# A nanobody against ThiS, mutation by mutation

A phenylalanine on a strand of the thiamine biosynthesis protein ThiS, from Chloroflexota, marks this binding site. Around it lie nonpolar side chains, bordered by acidic ones.

Target sequence: MKVIIRNPNREIFEMPGEVNVETLLKDLDFNPEQVLVIRENELLTRDIVIGDNDTVEILRAISGGTYEM

Starting nanobody: DVQLVESGGGLVQAGGSLRLSCAASGFTFGDYAMYWGRQAPGKGREWVSGINGGGGRPAYASSVKGRFTISRDNAKNTLYLQMNNLKPEDTALYYCVKSDSATGKLRLYFSANDYWGQGTQVTVSS

Here is the predicted structure of the unmutated complex.
């Protein structure tokens, strides 16, 4: 799977898929309450499984209740 | 004392393969995520690959997808990077990097307090 994160510029990482959102976020030490996971313009819930050929973006909360775009 | 000793670098022709090793000591190896970083001449340090403390969660920069494989042997305190189909743009000093955190969780970036080895040179000729 591709994982897109801003660090601070947009970067693309490759990881094995077949992992649900909750497990991915815990493995990467994200607080699930402070990030959004987006696939094909849809917000994924914690139980959704991400496949090997999927692309997801992890958007962090920033000040003022907004997310990285 | 924390010590990271990289080896396995060298001169190789484009399309060739190398396997890097990093012998770790001075800390509980399995408690820490480990990374490979690299620095090409005149460039900053680049995050190449990482692996969680348990070894089940690898990650790669998109530029090395399908060519590089990170692994670890926690019984031997050793980190590995198998590099296949090498390209001239892979030419760099390759560093073994220890996470600053004992959580074992993988990061997709370097922290200021991460511990860096001395590096091993990889040179890919065209």
């Amino acid at each position: 799977m591709k994982v897109i994160i801003r660090n601070p510029n947009r970067e693309i990482f490759e990881m094995p898929g077949e992992v649900n959102v909750e497990t991915l976020l815990k493995d990467l030490d994200f607080n699930p309450e402070q990030v959004l996971v987006i696939r094909e313009n849809e917000l994924l819930t914690r139980d959704i499984v991400i496949g090997d050929n999927d692309t997801v973006e992890i958007l962090r909360a920033i000040s003022g209740g907004t997310y990285e775009m | 004392d924390v010590q990271l000793v990289e080896s396995g670098g060298g001169l190789v022709q484009a399309g060739g393969s190398l396997r890097l090793s990093c012998a770790a000591s001075g800390f509980t190896f399995g408690d820490y995520a480990m990374y490979w970083g690299r620095q090409a001449p005149g460039k900053g340090r680049e995050w190449v690959s990482g692996i969680n403390g348990g070894g089940g969660r690898p990650a790669y920069a998109s530029s090395v997808k399908g060519r590089f494989t990170i692994s670890r042997d926690n019984a031997k305190n050793t980190l590995y990077l198998q590099m296949n189909n090498l390209k001239p743009e892979d030419t760099a000093l390759y560093y073994c990097v220890k996470s600053d955190s004992a959580t074992g969780k993988l990061r997709l970036y370097f922290s200021a307090n991460d511990y860096w080895g001395q590096g091993t040179q990889v040179t890919v000729s065209s």

All structures and binding outcomes here are computed, not measured. Residues are numbered sequentially along each chain, without an antibody numbering scheme.

At the start, the binder's framework residues Tyr60 and Ser62 form backbone hydrogen bonds with target Glu14 and Ile12, while binder Trp47 rests on target Phe13. CDR2 lies over target Met15 and Pro16, and CDR3 spans from target Asn7 to Asp29. Each candidate is made from the baseline, the best design so far, and compared with it. All mutations are in the binder.

## 1. Leu108→Tyr

Leu108→Tyr, applied to CDR3, is predicted to yield a far looser binder. The leucine sits against target Ile5, Phe13 and Leu28, and its backbone hydrogen-bonds to target Asn7. With tyrosine, the binder cannot be placed reliably. A rigid ring with a polar tip may be the wrong shape for this nonpolar patch.

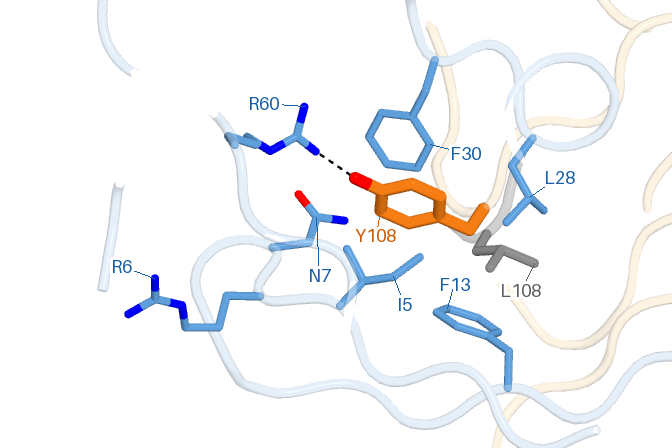
Leu108→Tyr, with the old side chain in gray, the new one in orange, and target residues including Ile5, Asn7, Phe13 and Leu28 in blue. The close-ups each come from a single predicted structure, whose polar contacts are dashed; the text follows the consensus of the predictions, so the two can differ.

## 2. Ala59→Phe

When Ala59→Phe is introduced into the baseline, predicted binding declines sharply. This CDR2 alanine touches target Met15, right beside the backbone pairing made by binder Tyr60. The variant gives no trustworthy complex, plausibly because the chains run too close here to admit a phenyl ring.

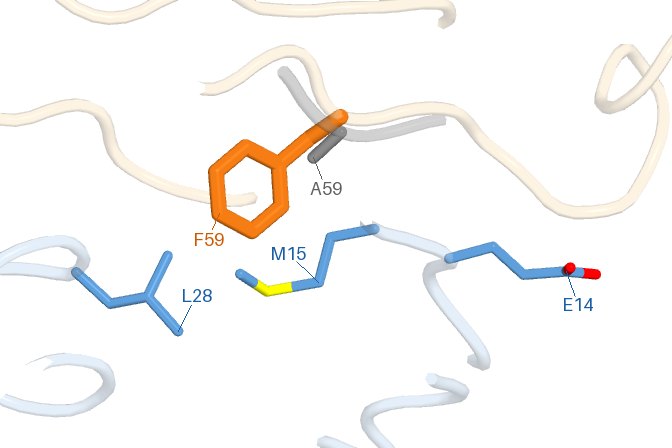
Ala59→Phe beside target Glu14, Met15 and Leu28.

## 3. Tyr109→Arg

With Tyr109→Arg in CDR3, predicted affinity increases relative to the baseline. The tyrosine only grazes target Asn7 and Arg60, whereas the arginine settles against Asn7, despite bringing its positive charge near that of Arg60.

Elsewhere, binder Arg107 replaces binder Lys105 in a salt bridge with target Asp29, and binder Arg57 loses contact with target Met15. The gain may come from a flexible polar side chain fitting better against Asn7, though these other shifts could contribute. This candidate becomes the baseline.

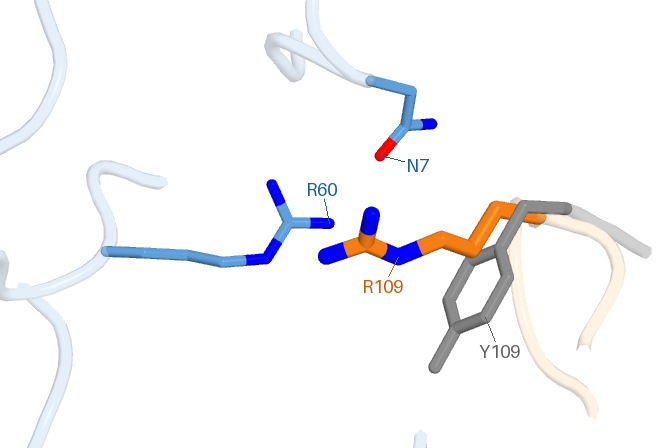
Tyr109→Arg beside target Asn7 and Arg60.

## 4. Arg57→Lys

For the Arg57→Lys variant, we'd expect binding on par with the baseline's. In the baseline, this CDR2 arginine hydrogen-bonds to the backbone of target Pro16, touches Val19 and forms a salt bridge with Asp27. Lysine lies against Asp27 and keeps the bridge but drops the other contacts, which suggests they add little. The baseline is unchanged.

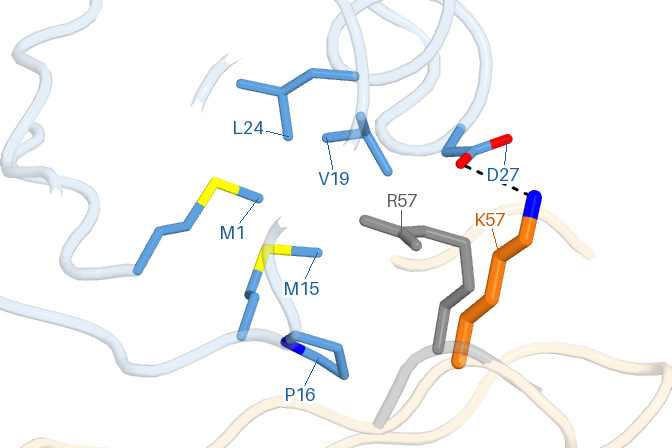
Arg57→Lys near target Met15, Pro16, Val19 and Asp27.

## 5. Pro58→Asp

Per the model, Pro58→Asp probably does not alter affinity. Both proline and aspartate at this CDR2 position only brush target Glu14, Met15 and Pro16, while contact with Met15 passes from binder Ala59 to binder Arg57. The side chain seems too peripheral for the new charge to matter, and the proline stays.

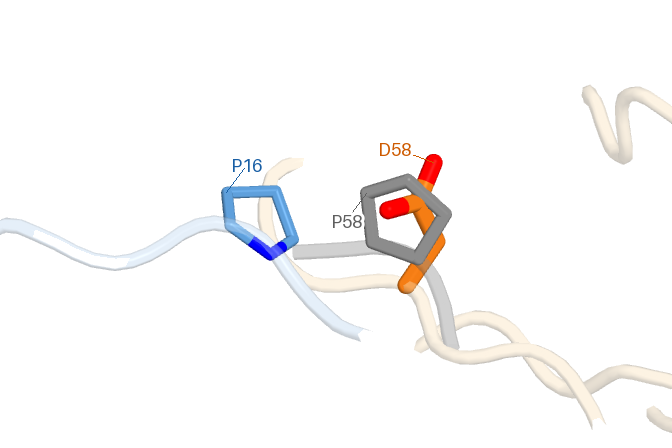
Pro58→Asp beside target Pro16.

## 6. Leu106→Pro

Swap in Leu106→Pro and the nanobody ends up a much weaker binder in the prediction. The CDR3 leucine rests on target Leu28, but proline hardly reaches that residue or Asp27. Binder Lys105 also shifts from target Asp29 to Asp27. Lost nonpolar contact is a likely cause, and proline's constrained backbone may distort the loop as well.

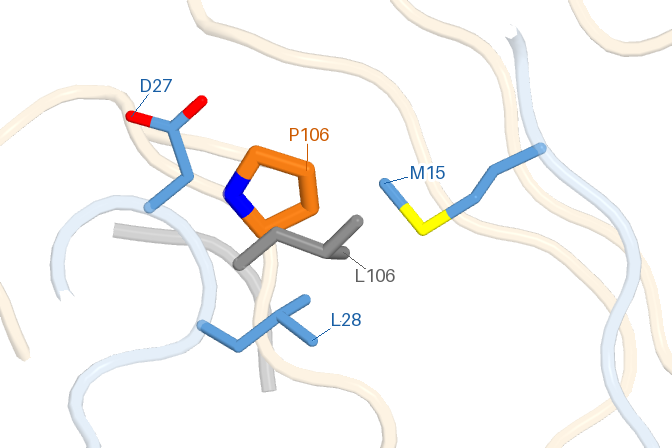
Leu106→Pro near target Met15, Asp27 and Leu28.

## 7. Leu108→Val

Applied to the baseline, Leu108→Val yields far looser modelled binding. The leucine now nestles among target Val3, Ile5, Phe13 and Leu28, while the valine variant has no dependable placement. Valine is also nonpolar, but it is shorter and branches nearer the backbone, so it may fail to fill the same space.

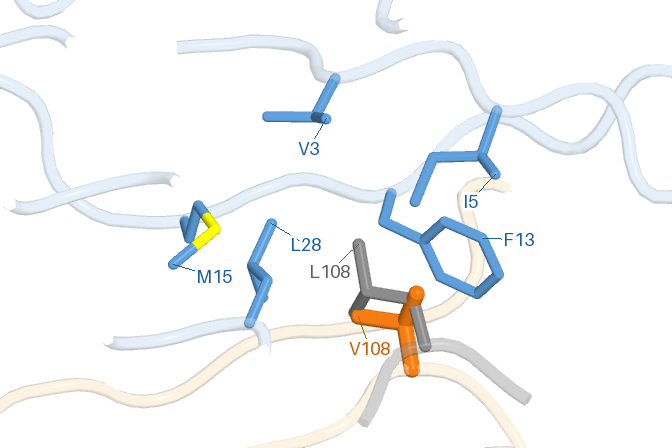
Leu108→Val among target Val3, Ile5, Phe13, Met15 and Leu28.

## 8. Lys105→Arg

When Lys105→Arg is introduced into CDR3, predicted binding holds steady. The lysine lies along target Lys26 and Asp29 and hydrogen-bonds to the Lys26 backbone. Arginine gives up Lys26, stays against Asp29 and forms a salt bridge with it. The exchange appears roughly even, and the baseline keeps lysine.

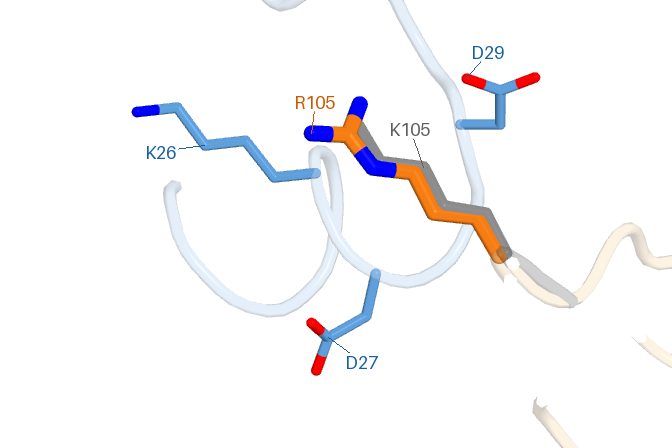
Lys105→Arg near target Lys26, Asp27 and Asp29.

## 9. Arg107→Trp

With Arg107→Trp on the binder, computed affinity falls far below the baseline's. This CDR3 arginine forms a salt bridge with target Asp29, which neutral tryptophan cannot do. No convincing complex emerges, so the contacts cannot tell us whether the lost charge or the bulky ring is responsible.

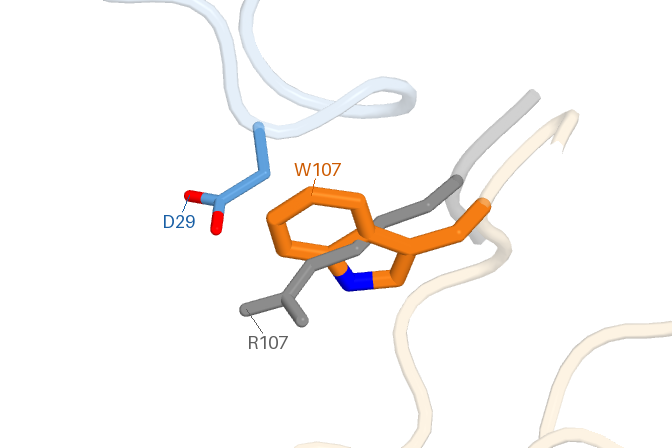
Arg107→Trp beside target Asp29.

## 10. Arg109→Gln

For Arg109→Gln, we'd expect binding about as strong as the baseline's. Glutamine remains against target Asn7, removes the like-charge pairing with target Arg60, and hydrogen-bonds to both. Binder Lys105 also regains its salt bridge with target Asp29.

The contacts look more favorable and do not explain the tie. It does suggest that fitting against Asn7, which both side chains do, matters more than carrying a charge. Arg109 stays in the baseline.

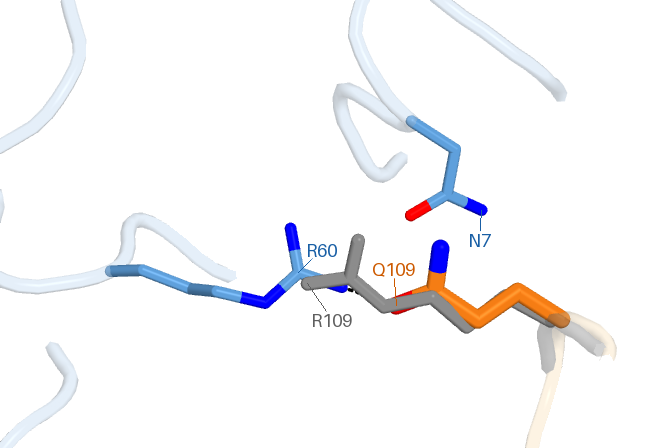
Arg109→Gln beside target Asn7 and Arg60.

## 11. Leu108→Pro

Per the model, Leu108→Pro probably lowers affinity by a wide margin. Where the variant sits on the target is uncertain. Proline's ring is unlikely to reach target Val3, Ile5, Phe13 and Leu28 as leucine does, and it could disturb the backbone hydrogen bond to target Asn7.

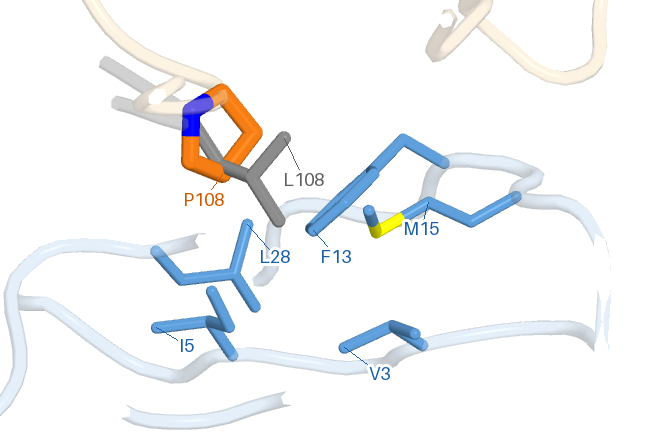
Leu108→Pro among target Val3, Ile5, Phe13, Met15 and Leu28.

## 12. Leu108→Ile

Swap in Leu108→Ile and predicted binding ends up much weaker. Isoleucine matches leucine in size and is similarly hydrophobic, yet the variant finds no reliable position on the target. Its branch sits one carbon closer to the backbone, which suggests that the patch around target Ile5 and Phe13 selects for shape as well as nonpolar character.

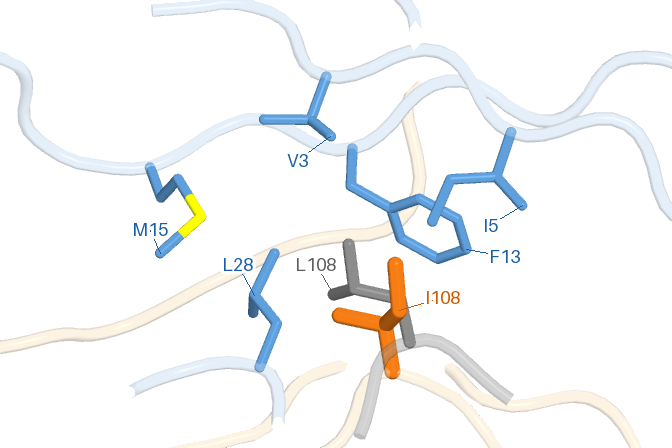
Leu108→Ile among target Val3, Ile5, Phe13, Met15 and Leu28.

## 13. Arg57→Ile

Arg57→Ile, applied to CDR2, is predicted to yield a tighter binder. Isoleucine gives up the arginine's hydrogen bond to target Pro16, its contact with Val19 and its salt bridge with Asp27, and simply leans on Asp27. Meanwhile, the salt bridge with target Asp29 returns from binder Arg107 to binder Lys105.

The contacts alone do not explain the gain. Surface salt bridges often contribute little because water competes for the charges, and a compact side chain may lose less freedom on binding than arginine or lysine. This candidate becomes the baseline, carrying Ile57 and Arg109.

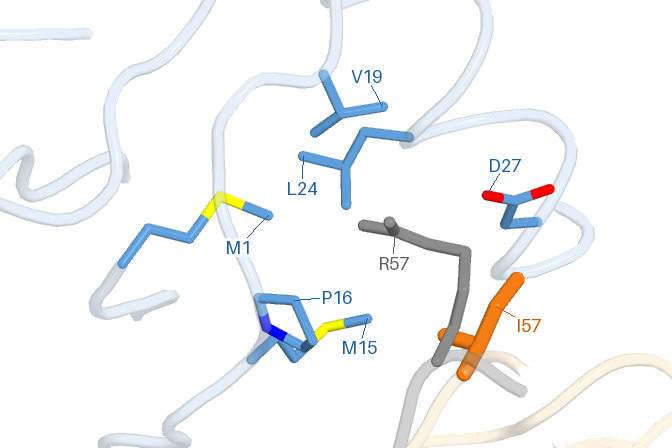
Arg57→Ile near target Met15, Pro16, Val19 and Asp27.

## 14. Leu108→Ile with Ile57

When Leu108→Ile is introduced into the new baseline, predicted binding declines steeply. In this baseline the leucine still meets target Val3, Ile5, Phe13 and Leu28, and the isoleucine variant again lacks a credible bound structure. The CDR2 change apparently does nothing to relax the shape preference here.

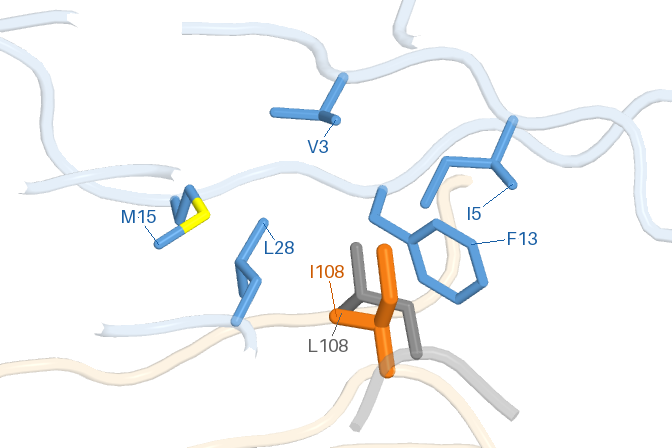
Leu108→Ile with target Val3, Ile5, Phe13, Met15 and Leu28 around it.

## 15. Leu108→Pro with Ile57

With Leu108→Pro on this baseline, modelled affinity is greatly decreased. The binder's placement is again unresolved. As before, proline probably sacrifices leucine's reach into the nonpolar patch and may strain the backbone next to target Asn7.

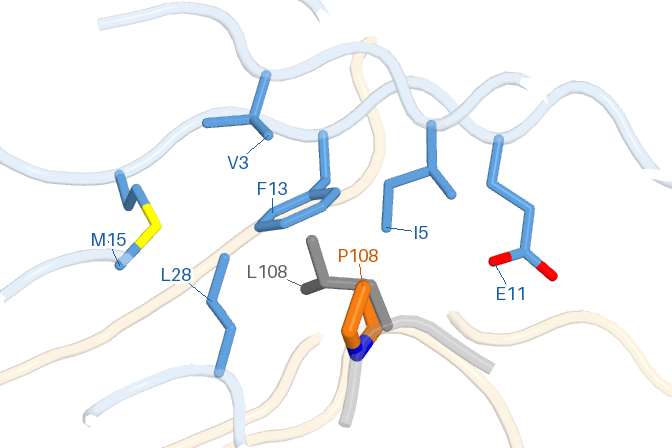
Leu108→Pro with target Val3, Ile5, Glu11, Phe13, Met15 and Leu28 around it.

## 16. Leu108→Ala

For the Leu108→Ala variant, we'd expect binding far weaker than the baseline's. Its complex is too uncertain to read contacts from. Alanine could in principle keep the backbone hydrogen bond to target Asn7, but its methyl group would leave most of leucine's space empty, which points to the side chain as the important part.

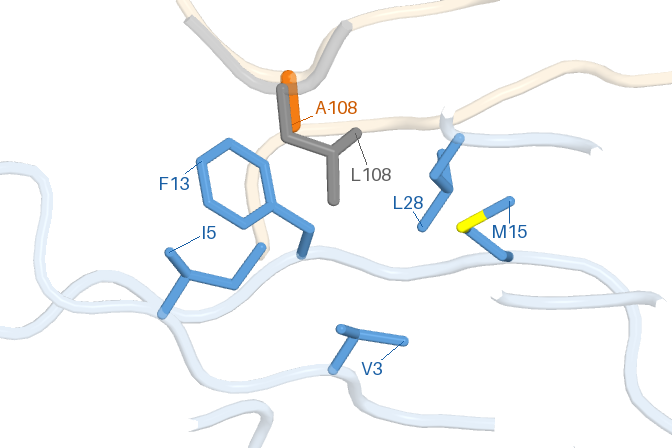
Leu108→Ala, laid onto the baseline's pose, among target Val3, Ile5, Phe13, Met15 and Leu28.

## The resulting design

The best design overall is candidate 13, which combines Tyr109→Arg and Arg57→Ile. It is predicted to bind far better than the starting nanobody, and its interface is modelled with confidence.

Final sequence: DVQLVESGGGLVQAGGSLRLSCAASGFTFGDYAMYWGRQAPGKGREWVSGINGGGGIPAYASSVKGRFTISRDNAKNTLYLQMNNLKPEDTALYYCVKSDSATGKLRLRFSANDYWGQGTQVTVSS

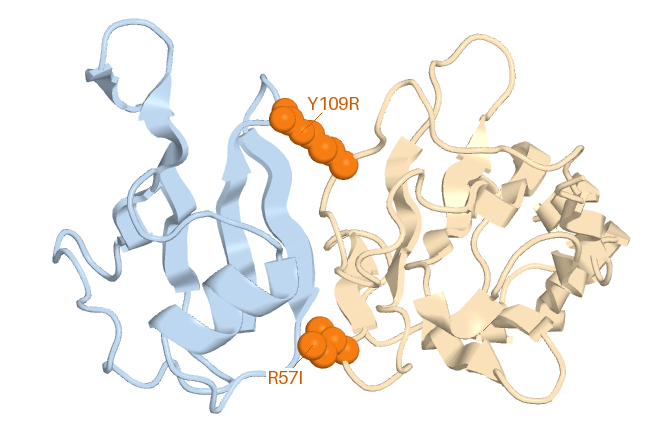
The whole final complex, with the target in pale blue, the binder in pale orange, and the side chains from Arg57→Ile and Tyr109→Arg as orange spheres.

## What ThiS wants from a binder

Above all, the predictions favor leucine at binder position 108, seated among target Val3, Ile5, Phe13 and Leu28. Binder Leu106 extends the nonpolar contact over target Leu28, and the small Ala59 fits against target Met15. The framework's backbone pairing with target Ile12 and Glu14 and its Trp47 contact with target Phe13 remain in the final design, although no candidate tests them.

The edges allow more choice. Binder position 109 does well with a long polar side chain, arginine or glutamine, against target Asn7. Position 105 accepts lysine or arginine near target Asp29, and position 58 accepts proline or aspartate. At 57, isoleucine is favored over a positive charge, even beside target Asp27.

The predictions argue against bulky aromatics at binder positions 59 and 107, proline at 106, and every tested replacement for Leu108, including one as similar as isoleucine.